A binder for the RNA polymerase sigma factor SigM, from Bacillota, has to cover greasy side chains without clashing with the charged ones around them. Leucines, methionines and aromatic rings share this largely helical site with arginines and lysines, so both shape and charge come into play.

Target sequence: MDNYIEVYGRRLYGLCMNLCRERNEADDLYQETWLKALQHFDQYDQSLDFEPWITRICINTYKDVCRRKKRSPFFDFFQSSEEKDAIMERTPGRERNYVELKDAVDRLDEKLRMTVILFYFNGLDQKQTAETLNVPLGTVKSRLSTARKLLKEMMMDAEKF

The starting design is an 80-residue minibinder that meets the site with two helices: SDELEKEYIKKRDKKEKKFFKKVKKLFKNFKKKLKKAGDDEEEKEEAIKEFRKALRFLHKRHNEDLLYLFIEYIKKLASD

Folding the sequences together gives this model.
Amino acid sequence: MDNYIEVYGRRLYGLCMNLCRERNEADDLYQETWLKALQHFDQYDQSLDFEPWITRICINTYKDVCRRKKRSPFFDFFQSSEEKDAIMERTPGRERNYVELKDAVDRLDEKLRMTVILFYFNGLDQKQTAETLNVPLGTVKSRLSTARKLLKEMMMDAEKF
Amino acid sequence: SDELEKEYIKKRDKKEKKFFKKVKKLFKNFKKKLKKAGDDEEEKEEAIKEFRKALRFLHKRHNEDLLYLFIEYIKKLASD
């Protein structure tokens, strides 16, 4: 188990930080994910990759936390729209593109956003992403295609201003 | 379009390799501090606090790097 934590713990913690707005929430999600993994380890099919399995537990745990708090499972990286607007005013150019892309990703629906995070940011390939989300590979491909189209449109509209 | 995605993934994987190298070094330093602290619970708690802070910083920098790569990728797709 210590080897699993050392090998997979770094990427899992990064995912928790991408899912949660605050460090305390990310720490809690990380700890809860490992606790659930330990409780259900006898149900883990060891012929399958461990990383999709633990990542699925993390995503499901995150969704449960959001449901209990009656929040959207997709949080803006910024804590308020006032904070986001202030940053947009103070950081033209490079930092503004950063804020605009985060806003665009935040506006994707849950299924598209999760697929983008796993594939583009969390280092999974399409097969691993499909296994993690428990969907066919073709579904991952179509979601990524749809997400790219939407992100292109959102970024093109933002650049006009 | 497939070539643009392959280019993004190649750059991302290069960044990720550098990130994991930094995290591995951070783990080594953390293990050394825990060994030096021995049974001193206050020194252990300080070492854990420093490690968590440094790890969050590395993840934040890595996520920022990836987001800028992804912005470049999406912009190239838009001008295709």
């Amino acid at each position: 188990m210590d080897n699993y934590i050392e090998v997979y713990g770094r990427r899992l913690y990064g995912l928790c930080m991408n899912l949660c707005r605050e460090r305390n929430e990310a720490d809690d999600l990380y700890q809860e994910t490992w606790l659930k993994a330990l409780q259900h380890f006898d149900q883990y099919d060891q012929s399958l990759d461990f990383e999709p399995w633990i990542t699925r537990i993390c995503i499901n745990t995150y969704k449960d936390v959001c449901r209990r708090k009656k929040r959207s499972p997709f949080f803006d990286f910024f804590q308020s729209s006032e904070e986001k607007d202030a940053i947009m005013e103070r950081t033209p150019g490079r930092e503004r593109n950063y804020v605009e892309l985060k806003d665009a990703v935040d506006r994707l629906d849950e299924k598209l956003r999760m697929t983008v995070i796993l594939f583009y940011f969390n280092g999974l390939d399409q097969k691993q992403t499909a296994e993690t989300l428990n969907v066919p590979l073709g579904t991952v491909k179509s979601r990524l295609s749809t997400a790219r189209k939407l992100l292109k449109e959102m970024m093109m509209d933002a650049e006009k201003f | 379009s497939d070539e643009l995605e392959k280019e993004y993934i190649k750059k991302r994987d290069k960044k990720e390799k550098k990130f994991f190298k930094k995290v591995k070094k951070l783990f080594k330093n953390f293990k050394k501090k825990l060994k030096k602290a021995g049974d001193d619970e206050e020194e252990k708690e300080e070492a854990i606090k420093e490690f968590r802070k440094a790890l969050r910083f590395l993840h934040k920098r890595h996520n920022e790097d990836l987001l800028y790569l992804f912005i470049e990728y999406i912009k190239k797709l838009a001008s295709d």

All structures and binding effects here are computed, and none comes from an experiment. Each candidate carries substitutions in the binder and is compared with the parent, the best design so far.

## Position 70

Problem: What does tryptophan in place of Phe70, on the second helix, do?

Solution: Computed binding goes down. Phenylalanine nestles among the target's Leu101, Tyr120, Phe121 and Leu151. Tryptophan keeps these and reaches Val105 and Val116, but the binder's Ala78 leaves target Met156. The larger ring may prop the helix away.

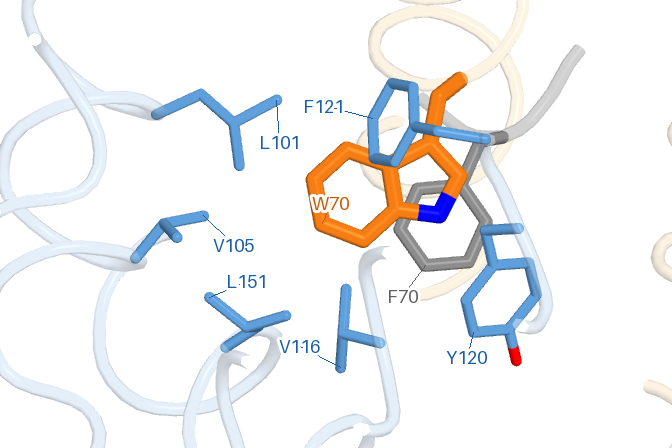
Tryptophan in place of Phe70 near target Leu101, Tyr120, Phe121 and Leu151, with the old side chain gray, the new one orange and target residues blue. The close-ups each come from a single predicted structure, whose polar contacts are dashed; some don't hold up in repeat predictions, and the text doesn't count them.

## Position 56

Problem: How does tyrosine in place of Arg56, on the same helix, fare?

Solution: It is predicted to be beneficial and becomes the parent. Arginine hydrogen-bonds to target Tyr13 and pairs with Asp27, but sits close to the positive Arg23. Tyrosine gives up those polar bonds and lies against Tyr13, Met17 and Arg23, probably relieving repulsion while covering more greasy surface.

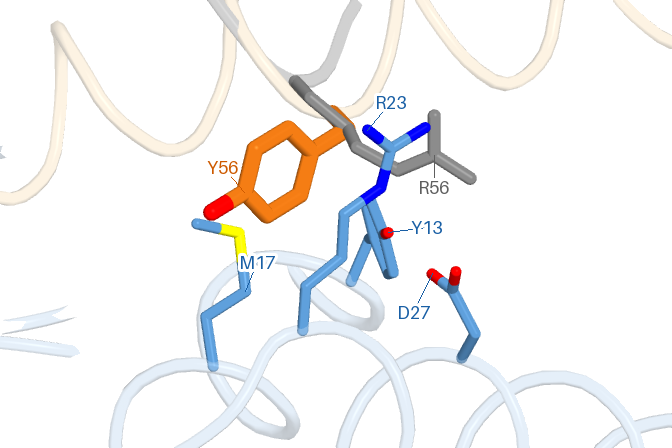
Tyrosine in place of Arg56, with target Tyr13, Met17, Arg23 and Asp27.

## Position 56 again

Problem: What about leucine in place of Tyr56?

Solution: This candidate is expected to be a weaker binder. Leucine still touches target Met17 and Arg23 but loses Tyr13, suggesting that removing the charge is only part of what the ring offers.

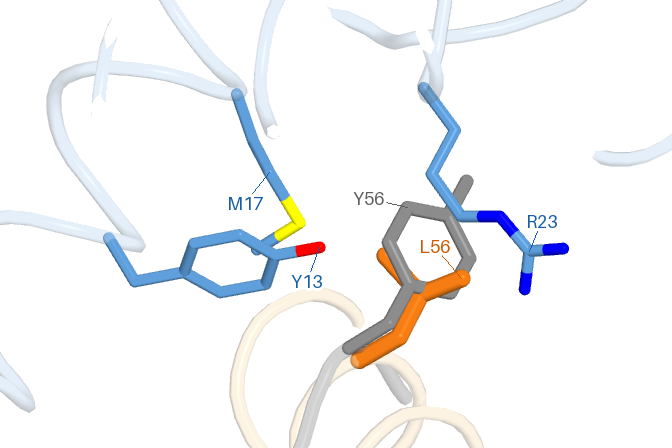
Leucine in place of Tyr56, with target Tyr13, Met17 and Arg23.

## Positions 61 and 65

Problem: What follows from isoleucine in place of Arg61 and tyrosine in place of Asp65?

Solution: The pair is predicted to be neutral, and the parent stays. Neither second-helix position makes lasting contact with the target, before or after.

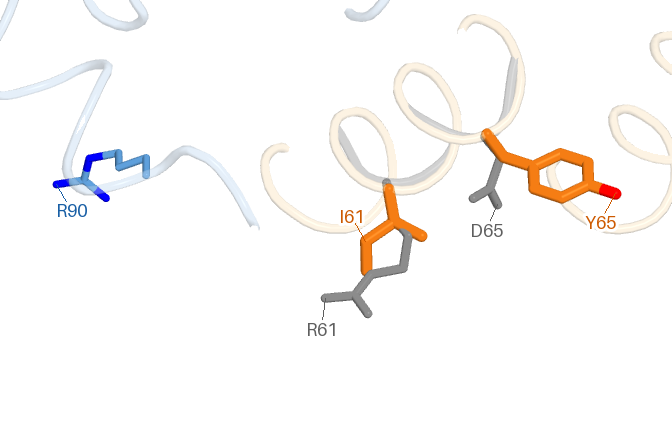
Isoleucine in place of Arg61 and tyrosine in place of Asp65, with target Arg90.

## Positions 71 and 73

Problem: How do valine in place of Ile71 and arginine in place of Tyr73 affect the second helix's fit?

Solution: Together they are predicted to be damaging. Valine keeps target Leu101 and trades Asn97 for Tyr98. Arginine loses tyrosine's packing against target Tyr120 and Arg148 and brings a like charge near the latter. Repulsion is a plausible cause, though neither substitution is tested alone.

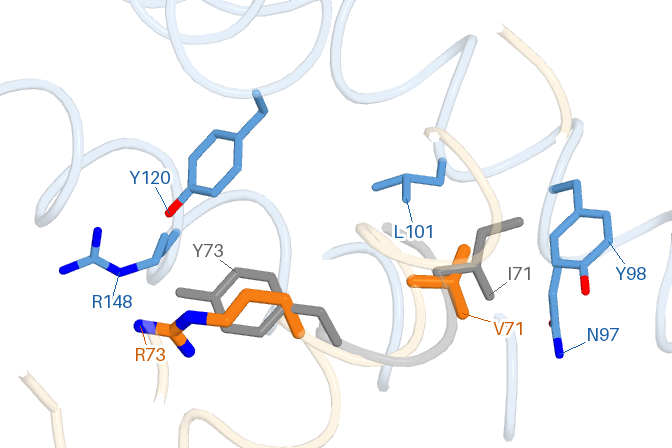
Valine in place of Ile71 and arginine in place of Tyr73, with target Tyr98, Leu101, Tyr120 and Arg148.

## Positions 65 and 75

Problem: What happens with serine in place of Asp65 and asparagine in place of Lys75?

Solution: Computed binding holds about level, so neither is kept. Position 65 remains clear of the target, and asparagine, like lysine, only grazes its Met155 and Glu159.

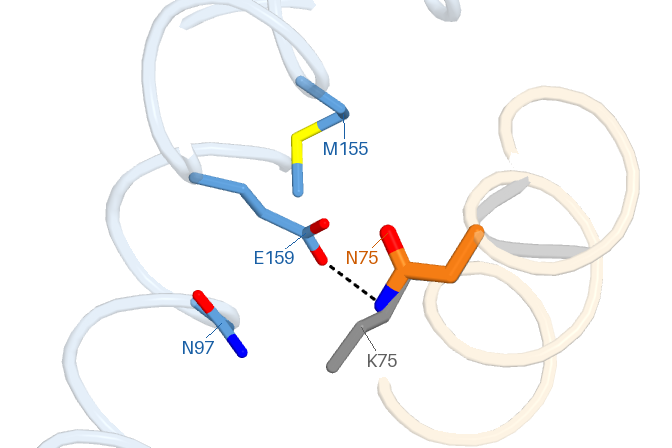
Asparagine in place of Lys75, with target Asn97, Met155 and Glu159.

## Position 67

Problem: What does threonine in place of Leu67, midway along the second helix's binding face, bring?

Solution: Computed binding goes up, giving a new parent. Leucine rests against target Tyr98, Leu101 and Phe121. Threonine keeps only Tyr98 of these, but meets target Lys102 and hydrogen-bonds to it, as the binder's Asn63 now does too. Satisfying that lysine apparently outweighs the lost greasy contact.

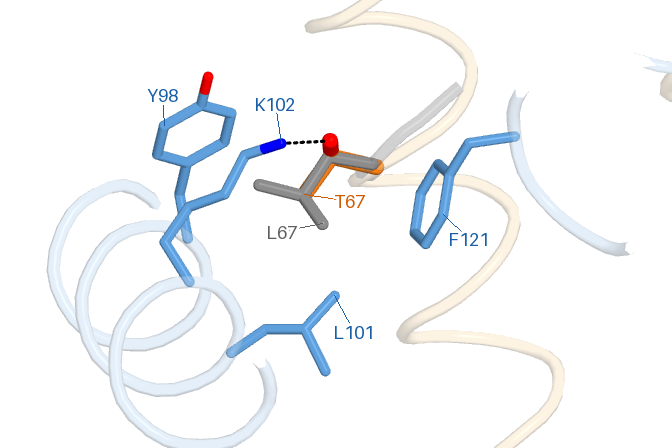
Threonine in place of Leu67, with target Tyr98, Leu101, Lys102 and Phe121.

## Positions 20 and 77

Problem: How do tyrosine in place of Phe20, on the first helix, and methionine in place of Leu77, on the second, fare?

Solution: The combination is predicted to be deleterious. Position 20 keeps target Arg10 but loses Arg11, while position 77 keeps Arg148 but loses Lys152. The greasy stems of these charged residues offer packing surface, and either loss could matter.

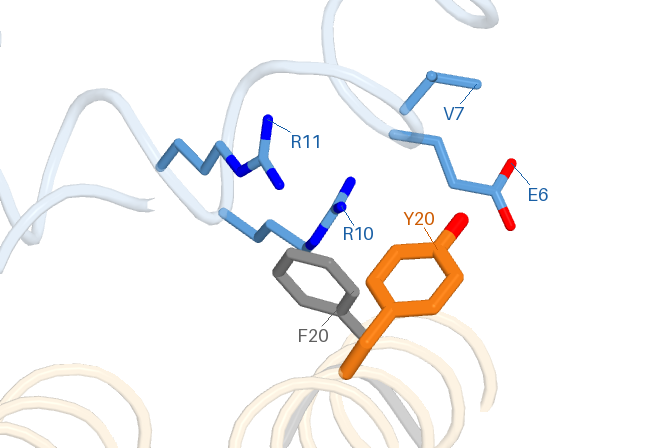
Tyrosine in place of Phe20, with target Arg10 and Arg11.

## Position 12

Problem: What is the effect of phenylalanine in place of Arg12, on the first helix?

Solution: It is predicted to be tolerated, without displacing the parent. Arginine's hydrogen bond to the backbone of target Phe119 gives way to ring packing against Phe121, while contact with Gly123 persists. The binder's Tyr73 gains a hydrogen bond to target Tyr120, but other packing nearby is lost, and the changes seem to cancel.

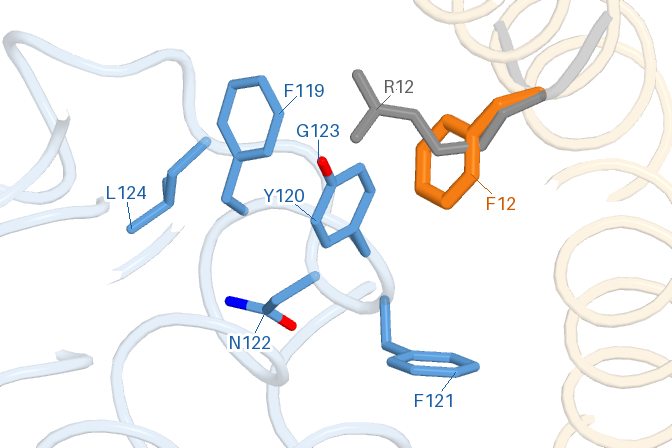
Phenylalanine in place of Arg12, with target Phe119, Phe121 and Gly123.

## Positions 63 and 71

Problem: What about glutamine in place of Asn63 with alanine in place of Ile71?

Solution: Computed binding hardly moves, and the parent stands. Glutamine keeps the hydrogen bond to target Asn18, and alanine still touches Leu101, though not Asn97. Binder positions 63 and 67 both lose their bonds to target Lys102. A new salt bridge from binder Lys75 to target Glu159 may compensate, or those bonds may explain only part of threonine's benefit.

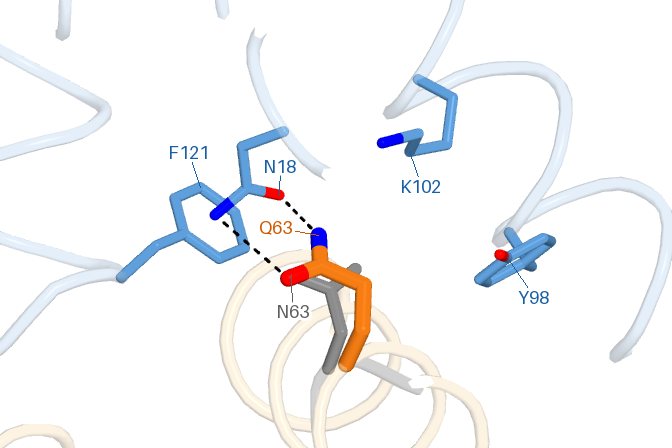
Glutamine in place of Asn63, with target Asn18 and Lys102.

## Position 20

Problem: What does serine in place of Phe20 do?

Solution: Computed binding goes down. Serine touches target Arg10 but not Arg11, and the binder's Glu16 shifts its salt bridge from Arg11 to Arg10. The phenyl ring probably covers both arginine stems in a way serine cannot.

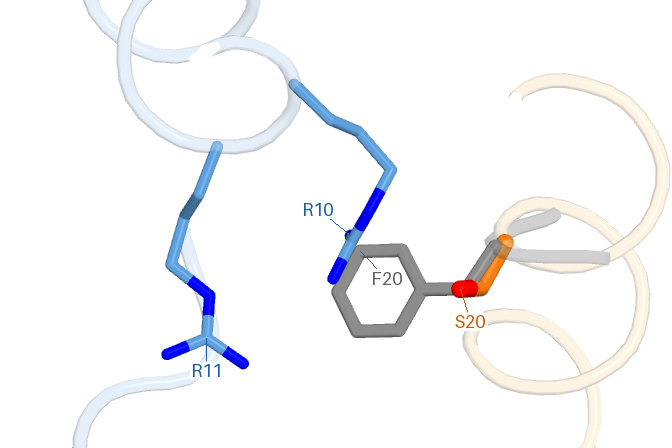
Serine in place of Phe20, with target Arg10 and Arg11.

## Positions 56 and 70

Problem: What follows from aspartate in place of Tyr56 and leucine in place of Phe70?

Solution: This is expected to be a much weaker binder. Aspartate retains only target Met17, losing Tyr13 and Arg23, and leucine falls short of target Leu151. The binder's Glu5 also lets go of target Phe119 and Tyr120. With both rings removed together, the blame cannot be divided.

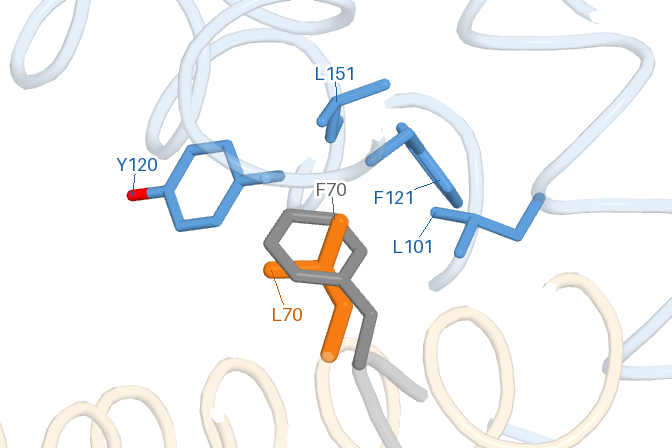
Leucine in place of Phe70, with target Leu101, Tyr120, Phe121 and Leu151.

## Position 70 again

Problem: How does isoleucine in place of Phe70 fare?

Solution: It is predicted to be deleterious. Isoleucine keeps target Leu101, Tyr120 and Phe121 but misses Leu151. Since tryptophan also falls behind, this pocket appears sized for phenylalanine.

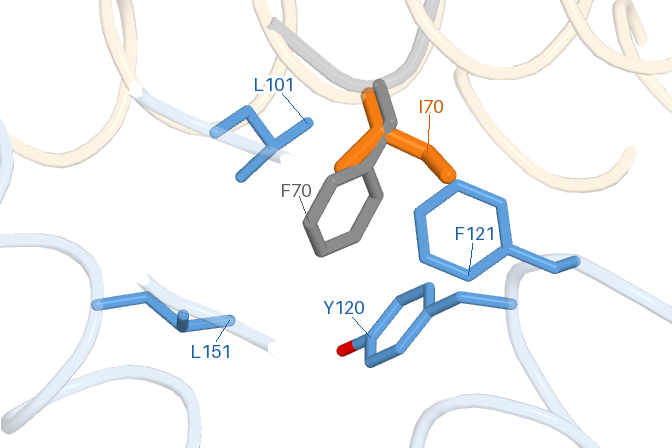
Isoleucine in place of Phe70, with target Leu101, Tyr120, Phe121 and Leu151.

## Positions 31 and 77

Problem: What happens with glutamine in place of Lys31, on the first helix, and glycine in place of Leu77?

Solution: The candidate is expected to be a weaker binder. Glutamine drops the salt bridge to target Glu6. Glycine only brushes target Lys152, where leucine leans on both it and Arg148, and may also loosen the helix. Either substitution could be responsible.

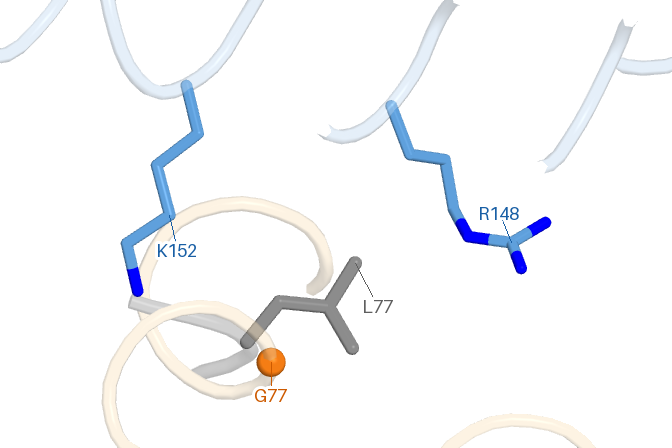
Glycine in place of Leu77, with target Arg148 and Lys152.

## Back to position 56

Problem: What about tryptophan in place of Tyr56?

Solution: The change is predicted to be neutral, so tyrosine stays. Both rings lie against target Tyr13, Met17 and Arg23, suggesting that this patch welcomes aromatics of either size.

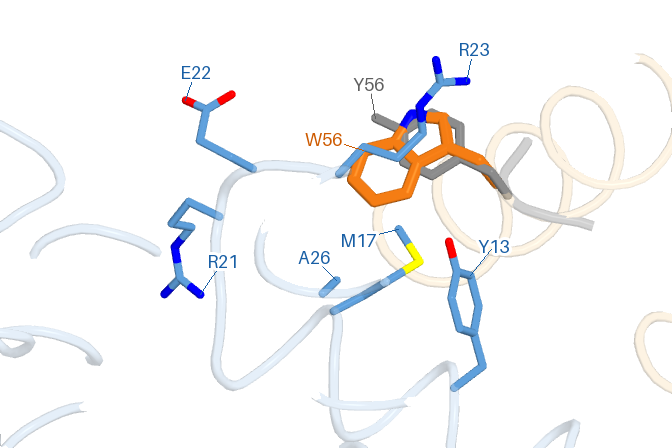
Tryptophan in place of Tyr56, with target Tyr13, Met17 and Arg23.

## Positions 12 and 55

Problem: How do phenylalanine in place of Arg12 and phenylalanine in place of Leu55, on the second helix, fare together?

Solution: They are predicted to be advantageous, and both are kept. Phe12 again trades a backbone hydrogen bond for contact with target Phe121. Phe55 meets target Tyr13, as leucine does, while binder Tyr56 slips off target Met17. Because Phe12 alone is neutral, the gain presumably comes from Phe55 or the pairing. Ring-to-ring packing might help, but the contacts do not settle it.

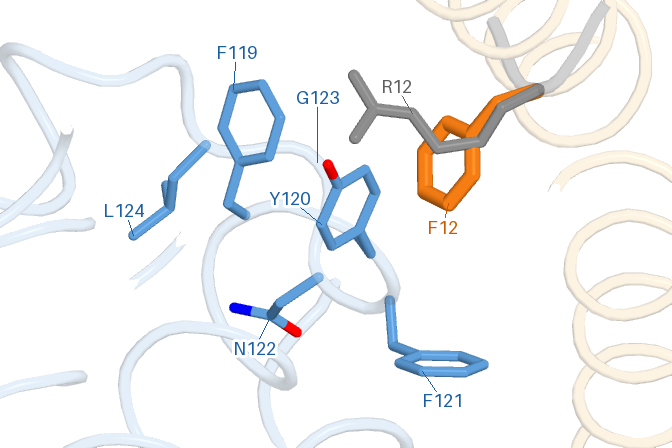
Phenylalanine in place of Arg12, with target Phe119, Phe121 and Gly123.

## What the target wants

That candidate is the best overall, carrying Phe12, Phe55, Tyr56 and Thr67. It is expected to be a much stronger binder than the starting design, and its interface is modelled with confidence.

Final sequence: SDELEKEYIKKFDKKEKKFFKKVKKLFKNFKKKLKKAGDDEEEKEEAIKEFRKAFYFLHKRHNEDLTYLFIEYIKKLASD

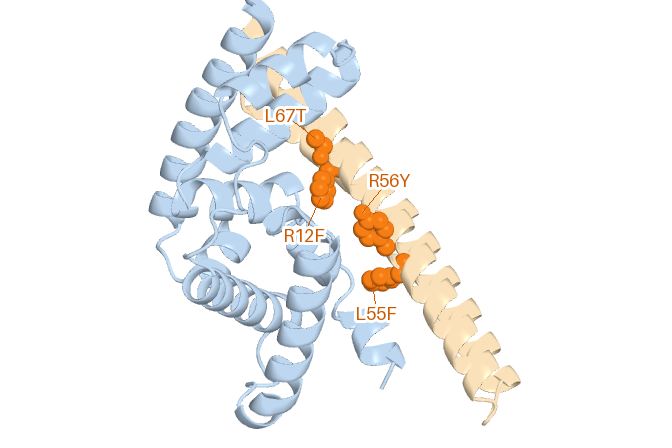
The final complex, with the target pale blue, the binder pale orange and side chains that differ from the start as orange spheres.

The predictions favor aromatic rings at the binder's main packing positions: phenylalanine at 70 among target Leu101, Tyr120, Phe121 and Leu151, tyrosine or tryptophan at 56 against Tyr13 and Arg23, and phenylalanine at 20 across Arg10 and Arg11. Phenylalanine at 55 is favored in combination with phenylalanine at 12, and small, polar threonine beats leucine at 67, beside target Lys102.

Evidence from paired substitutions, which is less certain, supports keeping the binder's Lys31, Tyr73 and Leu77, while positions 61, 63, 65, 71 and 75 appear more forgiving. The predictions argue against resizing the binder's Phe70, removing the rings at 20 or 56, and placing positive charge beside the target's Arg23 or, probably, Arg148.